# Shaping a minibinder for a Vibrio DUF4440 protein

The target is a DUF4440 domain-containing protein from Vibrio: MTNLDLEKLIIEKELSLLTFEVRHSESALKSLLSSEFLEVGASGDYFGLPEVLNELPIQNNWKCHAQDFEFRKLDENIAQLIFRAHITTRDNVVGAYSRRTSIWRLEVDGWKMVYHQGTKVDKFELKP

The starting binder is an 83-residue miniprotein: SAWREFMEFVLSASSEELIEQVREMINDPEYGASEEEKEMLRKLLKEGKIEKARKLALIIYQVHNADLFEEPPDVDAILEKLQ

The two are predicted to dock like this:
């Protein structure tokens, strides 16, 4: 698999995690998030896969627009995505602007996200 | 988390305590409110629209706690519990 092919695959997996179809499904989340998954949230919260699975969304009220992807292959089995995100909910149409990083690792079952971190940033221009 | 602590405060606070929280957000750079958000809050307070200012402050706080895999609760449902 070329680095370009891997980049496309990892971006597709990252984008799928932003969909309601995946986010409300325990099996879909487990296929994409490592059992060792950790997030350091823009909120300052620090949590792992058990916390994600304990609070699955019931309604499709959350949206995330991701743009400006940067891909880095850190090792044969380790990849990093960096991107800018605009997160909105039904109640918060202004939204939150952040820069996010994800570390993906090739495991026995395929590529899984092992780490995510978000940092608040100033508003930026949204692209289609 | 800071969001959970704020939520617990809102559910137990009097109207006067919530008004003081809005004032703290306006004047405290650590809460991270943008200048646009601060201006909206100032306008609502000047117009005496305290309940709308409280709702907006909750929404602004929620915005600053946007985690990828921890979705915020429904703000309208929170405010309904205060009735």
């Amino acid at each position: 698999m070329t680095n370009l092919d891997l980049e496309k695959l990892i971006i597709e997996k990252e984008l799928s995690l932003l969909t309601f179809e995946v986010r409300h499904s325990e099996s879909a989340l487990k296929s994409l998030l490592s059992s060792e998954f950790l997030e350091v949230g823009a909120s300052g919260d620090y949590f792992g896969l058990p916390e994600v699975l304990n609070e699955l969304p019931i309604q499709n009220n959350w949206k995330c627009h991701a743009q400006d992807f940067e891909f880095r292959k850190l090792d044969e089995n380790i990849a990093q995505l960096i991107f800018r995100a605009h997160i909105t909910t039904r109640d918060n149409v202004v939204g939150a602007y952040s820069r996010r990083t994800s570390i993906w690792r090739l495991e026995v079952d395929g590529w899984k996200m092992v780490y995510h971190q978000g940092t608040k940033v100033d508003k930026f221009e949204l692209k289609p | 988390s800071a969001w959970r602590e704020f939520m617990e405060f809102v559910l137990s606070a009097s109207s006067e305590e919530l008004i003081e929280q809005v004032r703290e957000m306006i004047n405290d750079p650590e809460y991270g409110a943008s200048e646009e958000e601060k201006e909206m809050l100032r306008k609502l307070l000047k117009e005496g629209k305290i309940e709308k200012a409280r709702k907006l402050a909750l929404i602004i706080y929620q915005v600053h706690n946007a985690d990828l895999f921890e979705e915020p609760p429904d703000v309208d449902a929170i405010l309904e519990k205060l009735q």

The site combines the target's strands with neighbouring helices and loops. The binder meets it mainly through its fourth helix and the following loop, where binder L68 rests against target L18, W62 and H116, and binder F69 sits among hydrophobic residues including target L17, F37 and M113.

Nothing here is measured: all structures and binding effects are computational predictions. Each variant is built from, and compared with, the incumbent, the best design so far. Every mutation is in the binder.

## 1. Position 40

Evaluate M to R at position 40: better binder, worse binder, or equivalent? Worse, by prediction.

Binder M40, in the third helix, has no steady target contact, and the arginine variant cannot be placed reliably. A charge may be unwelcome near hydrophobic target V94, but the contacts do not explain the loss.

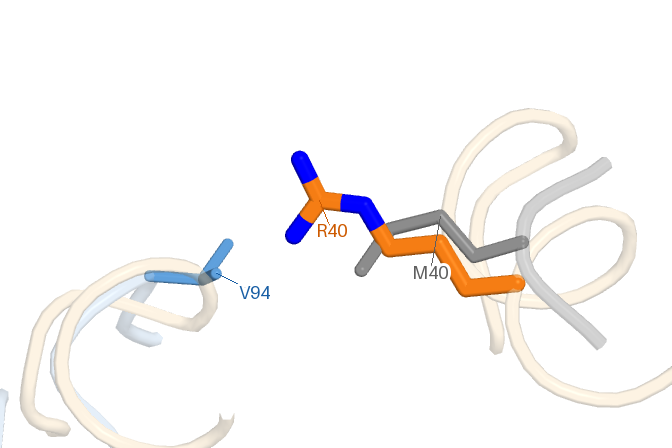
M to R at position 40 near target V94, laid onto the earlier pose, with the old side chain gray, the new orange and target residues blue. Throughout, dashed lines are the polar contacts of just the one model drawn; the discussion ignores those that don't recur across predictions.

## 2. Position 67

What's the binding verdict on D to G at position 67? Unfavorable: weaker predicted binding.

The loop aspartate sits near like charges on target E39 and D45, but also hydrogen-bonds to target A42 and S43 and packs against G41 and F47. With glycine, the pose becomes uncertain. In this setting, those contacts may be worth more than relief from repulsion.

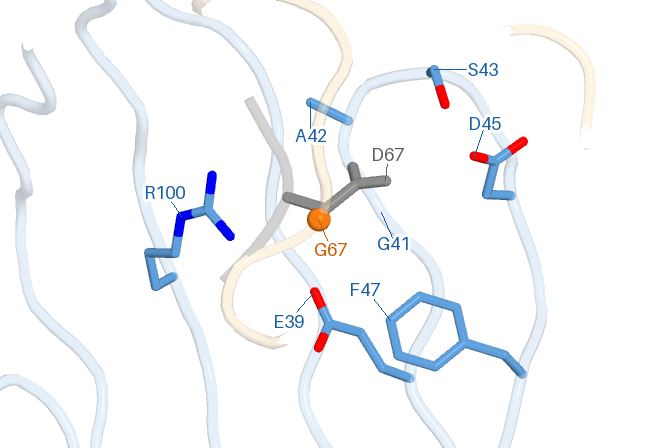
D to G at position 67, with target E39, S43, D45 and F47.

## 3. Positions 4, 59, 64 and 71

Is a variant with R to H at position 4, I to P at 59, H to F at 64 and E to M at 71 predicted to bind more strongly? No, it appears to bind more weakly.

No dependable pose emerges. The mutations remove the charges behind salt bridges from binder R4 to target E55 and binder E71 to target R23. Proline may also disrupt the fourth helix, but no single mutation can be blamed.

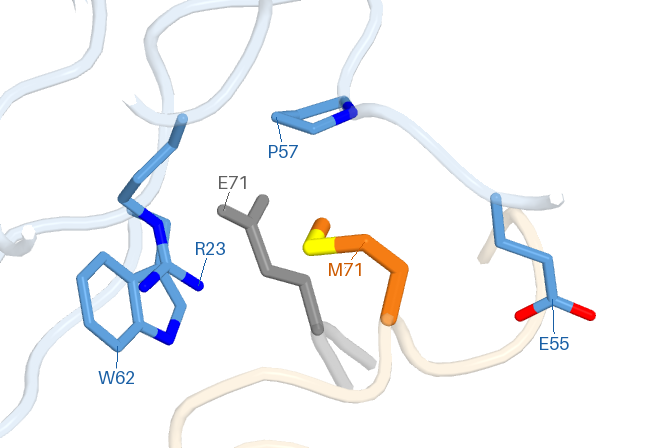
E to M at position 71, with target R23, E55, P57 and W62.

## 4. Position 65

Say what N to M at position 65 does to the interaction. It is predicted to loosen it greatly.

Binder N65, in the fourth helix, lies against target S43. The methionine variant finds no convincing placement, suggesting that this polar spot suits a short amide better than a long hydrophobic chain.

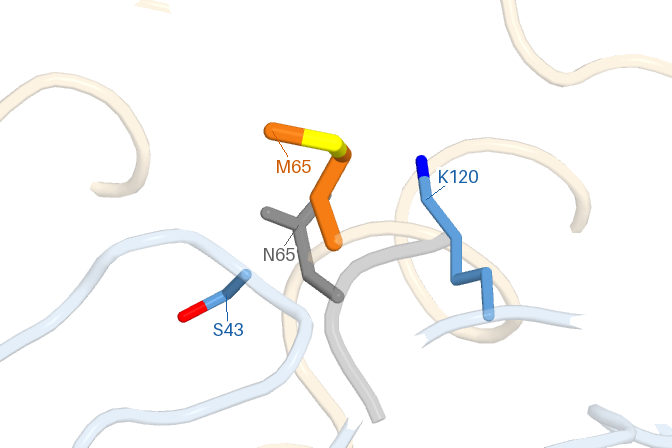
N to M at position 65, laid onto the earlier pose, with target S43 and K120.

## 5. Positions 59, 65, 67 and 69

Could you check whether I to L at position 59, N to Q at 65, D to G at 67 and F to Y at 69 give the target a stronger partner? No, the prediction is a far weaker one.

The binding geometry is unresolved. Tyrosine would bring a hydroxyl into the hydrophobic pocket holding binder F69, which could be costly. However, glycine at 67 has already lost on its own, and the effects cannot be separated.

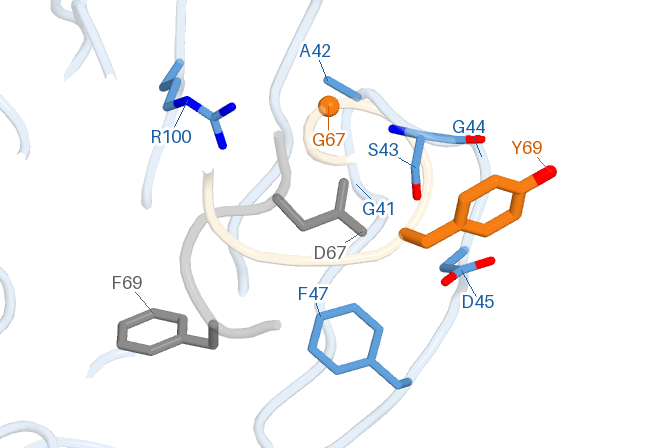
F to Y at position 69 and D to G at 67, laid onto the earlier pose, with target G41, S43, D45 and F47.

## 6. Position 71

How does E to L at position 71 rate: better, worse, or equivalent? Equivalent, as modelled.

Leucine gives up the salt bridge to target R23 but keeps the packing against target P57 and W62. Either the bridge contributes little or hydrophobic contact compensates. The starting design remains the incumbent.

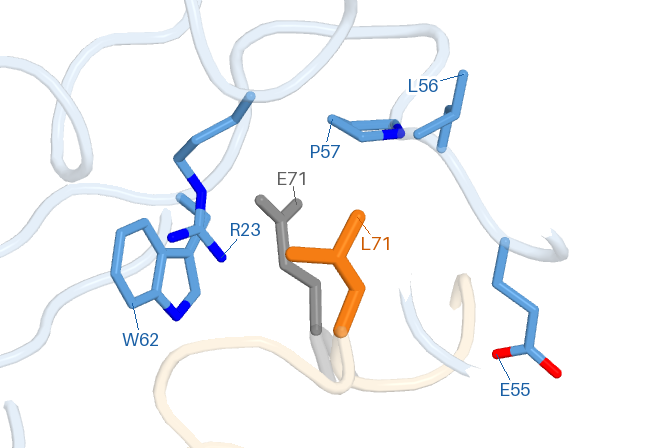
E to L at position 71, with target R23, P57 and W62.

## 7. Positions 59, 67, 70 and 72

What's the verdict on I to E at position 59, D to G at 67, E to A at 70 and P to W at 72? Favorable: far stronger predicted binding.

Where proline only grazes target W62, the loop's new tryptophan packs against target W62, I87 and T89. Binder E59 replaces packing on target N92 with hydrogen bonds to target T89 and the backbone of D91 and N92. G67 and A70 remove negative charges near target D45, while A70 keeps contact with target F47. The third helix also begins to touch target V94.

Broader packing and less repulsion plausibly cooperate, though the credit is shared. Notice that a glycine that loses alone can belong to a winning combination. All four mutations carry forward.

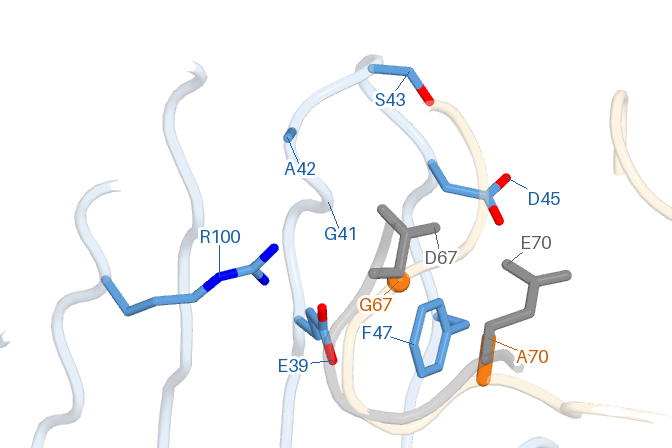
D to G at position 67 and E to A at 70, with target E39, D45 and F47.

## 8. Position 60

Is the variant with I to M at position 60 predicted to bind more strongly? No, it appears comparable.

Both side chains merely brush target N92 from the fourth helix, so exchanging these hydrophobic residues probably matters little. Isoleucine stays.

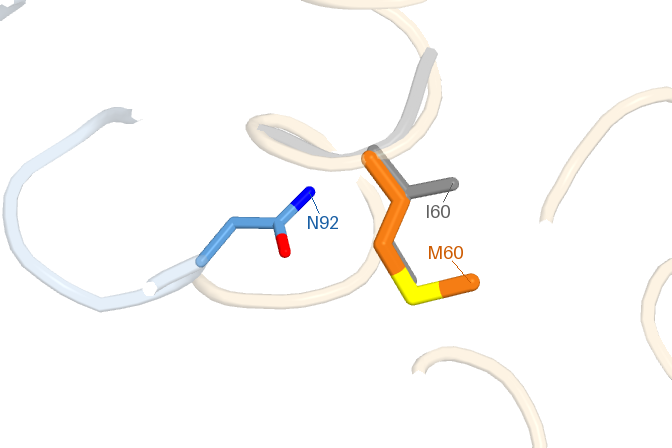
I to M at position 60, with target N92.

## 9. Position 73

Say what P to D at position 73 does to the interaction. It tightens it, according to the prediction.

Locally this is puzzling: the loop trades a backbone hydrogen bond with target N61 for a like charge near target E55. Elsewhere, however, binder N65 gains a hydrogen bond to target K120, and binder E37 shifts from target N92 to the backbone of G95. Removing proline may let the binder settle differently. D73 joins the incumbent.

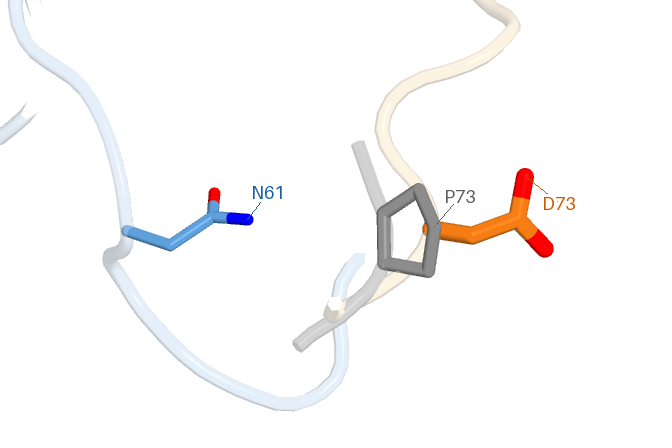
P to D at position 73, with target N61.

## 10. Position 65

On this incumbent, does N to M at position 65 give the target a stronger partner? No, a weaker one is predicted.

Methionine preserves the packing and backbone hydrogen bond with target S43 but loses the bond to target K120. The missing amide is a likely reason, although methionine also loses before that bond appears.

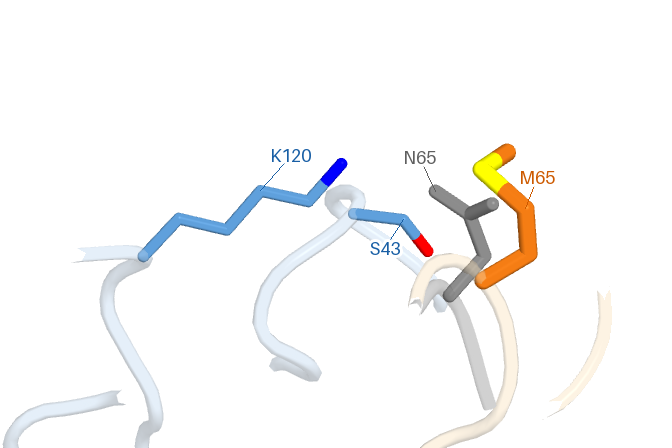
N to M at position 65, with target S43 and K120.

## 11. Position 63

Evaluate V to L at position 63: better, worse, or equivalent? It is computed to be worse.

From the fourth helix, valine packs against target I87, V94, G95 and A96. Leucine loses V94, and the hydrogen bonds from binder E37 to target G95 and binder N65 to target K120 disappear, although others form. The longer side chain seems to nudge a close fit out of position.

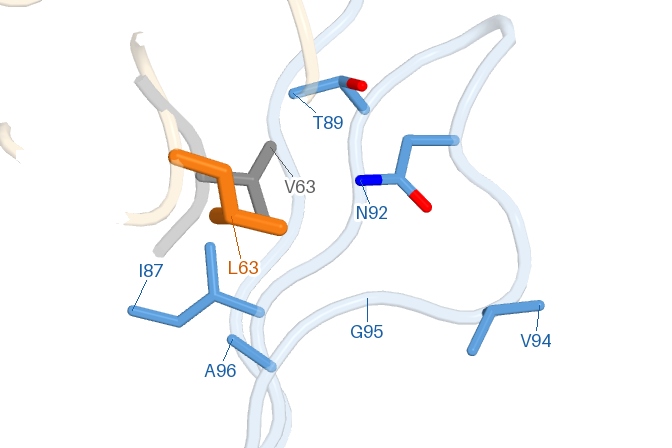
V to L at position 63, with target I87, V94, G95 and A96.

## 12. Position 1

What's the binding verdict on S to P at position 1? Unfavorable: predicted binding weakens.

The terminal serine just skims target D45, and proline makes no lasting contact. So small a difference leaves the result unexplained.

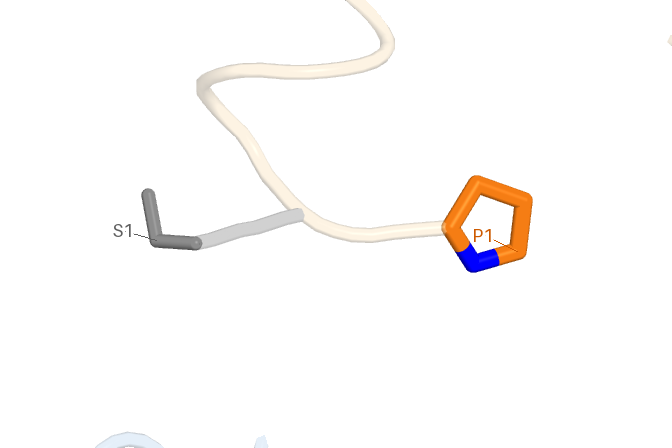
S to P at position 1, with the old binder laid onto the new pose and no target residue close enough to draw.

## 13. Positions 40, 59, 60 and 67

Is a variant with M to Q at position 40, E to R at 59, I to A at 60 and G to M at 67 predicted to bind more strongly? No, it appears to bind much more weakly.

Its placement is unreliable. In the incumbent, binder M40, E59 and I60 pack against target V93, T89 and V94 respectively. Disturbing all three, while adding bulk beside target E39, G41 and F47, could hurt in several ways.

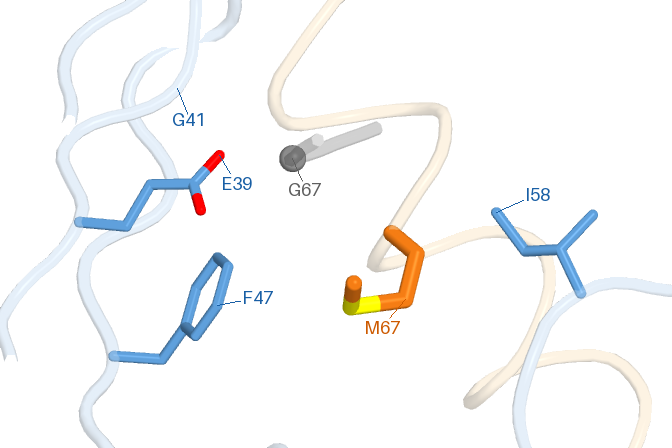
G to M at position 67, with target E39, G41, F47 and I58.

## 14. Position 68

Say what L to Q at position 68 does to the interaction. The modelled interaction loosens.

Glutamine keeps the loop's backbone hydrogen bonds to target R23 and E39 and adds a bond to target R100. Yet it loses leucine's packing against target L18 and W62. A new polar bond apparently cannot repay that hydrophobic contact.

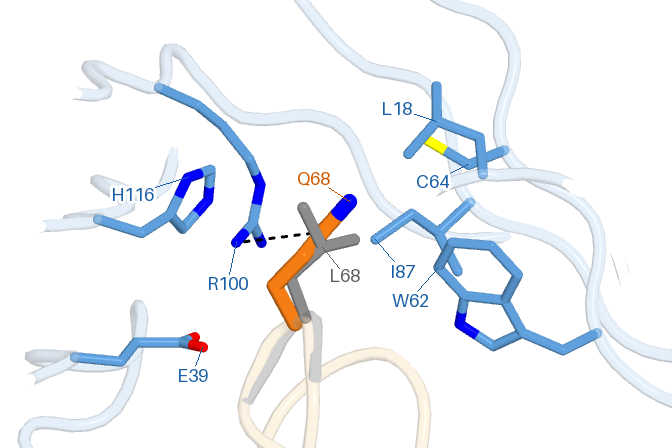
L to Q at position 68, with target L18, W62, R100 and H116.

## 15. Position 72

Could you check whether W to F at position 72 makes a stronger partner? No, it is expected to make a far weaker one.

Phenylalanine still meets target W62 but no longer reaches I87, which binder L68 now touches instead. Binder E71 also loses its backbone hydrogen bond to target E55. Aromatic character alone seems insufficient: this surface favors tryptophan's larger ring system.

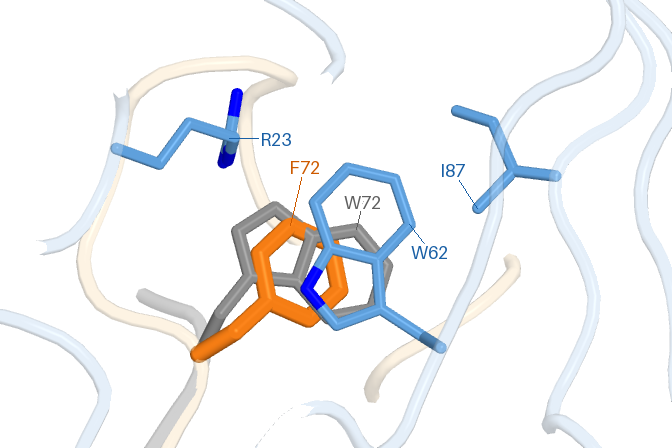
W to F at position 72, with target R23, W62 and I87.

## 16. Positions 30, 66, 68 and 70

Evaluate E to M at position 30, A to L at 66, L to I at 68 and A to S at 70: better, worse, or equivalent? The prediction is worse.

Binder I68 keeps leucine's contacts and adds target I87, S70 gains a backbone hydrogen bond to target R23, and L66 hardly meets the target. Meanwhile, target K120 loses its hydrogen bonds to binder N65 and the backbone at position 30. That may outweigh the gains, though no mutation is isolated.

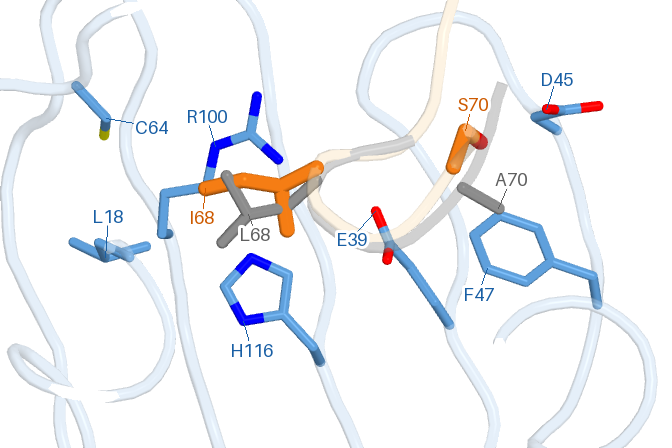
L to I at position 68 and A to S at 70, with target L18, E39, F47 and H116.

## 17. Position 75

What's the verdict on V to I at position 75? Favorable: stronger computed binding.

Neither residue, in the fifth helix, steadily touches the target. Better packing within the binder is possible, but the interface contacts offer no explanation. I75 carries forward.

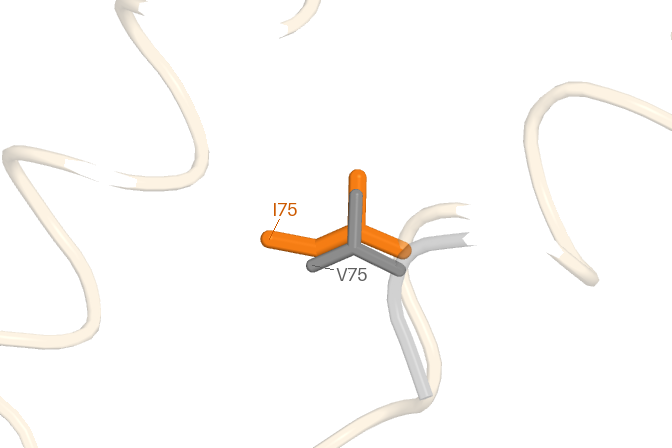
V to I at position 75, with no target residue close enough to draw.

## 18. Position 65

Is the variant with N to L at position 65 predicted to bind more strongly? No, it appears far weaker.

Leucine resembles asparagine in size and keeps the contacts with target S43, but cannot hydrogen-bond to target K120. Binder M40 also loses target V93, and binder E37 moves from target G95 to N92. Together with the methionine variants, this suggests that polarity matters here.

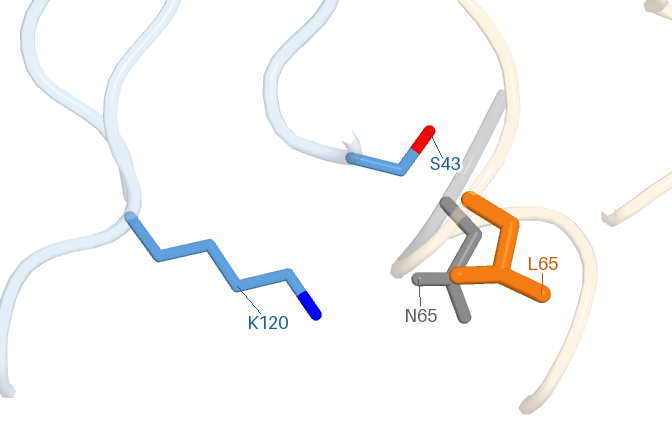
N to L at position 65, with target S43 and K120.

## What this target wants

The best design comes from variant 17 and carries E59, G67, A70, W72, D73 and I75: SAWREFMEFVLSASSEELIEQVREMINDPEYGASEEEKEMLRKLLKEGKIEKARKLALEIYQVHNAGLFAEWDDIDAILEKLQ

It has a confidently modelled interface and is predicted to bind far better than the starting design.

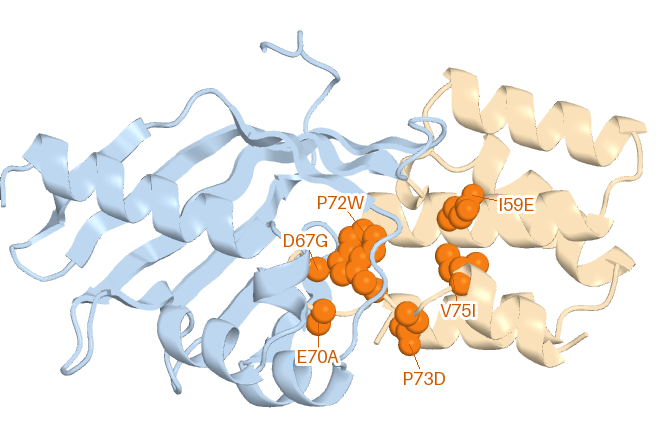
The final complex, with the target pale blue, the binder pale orange and side chains that differ from the start as orange spheres.

The predictions favor a hydrophobic binder loop, with leucine at 68 against target L18 and W62, and tryptophan at 72 spanning target W62 and I87. Phenylalanine at 69 fills the pocket around target L17, F37 and M113, though it is never varied alone. In the fourth helix, they favor compact valine at 63 and polar asparagine at 65, the latter bonding to target S43 and K120.

Small, uncharged residues at 67 and 70 appear to suit the acidic patch around target D45, but the evidence comes from their combination with binder E59 and W72. Aspartate at 73 and isoleucine at 75 help for less evident reasons.

The predictions argue against lengthening the side chain at 63, making 65 hydrophobic, making 68 polar or shrinking the ring at 72.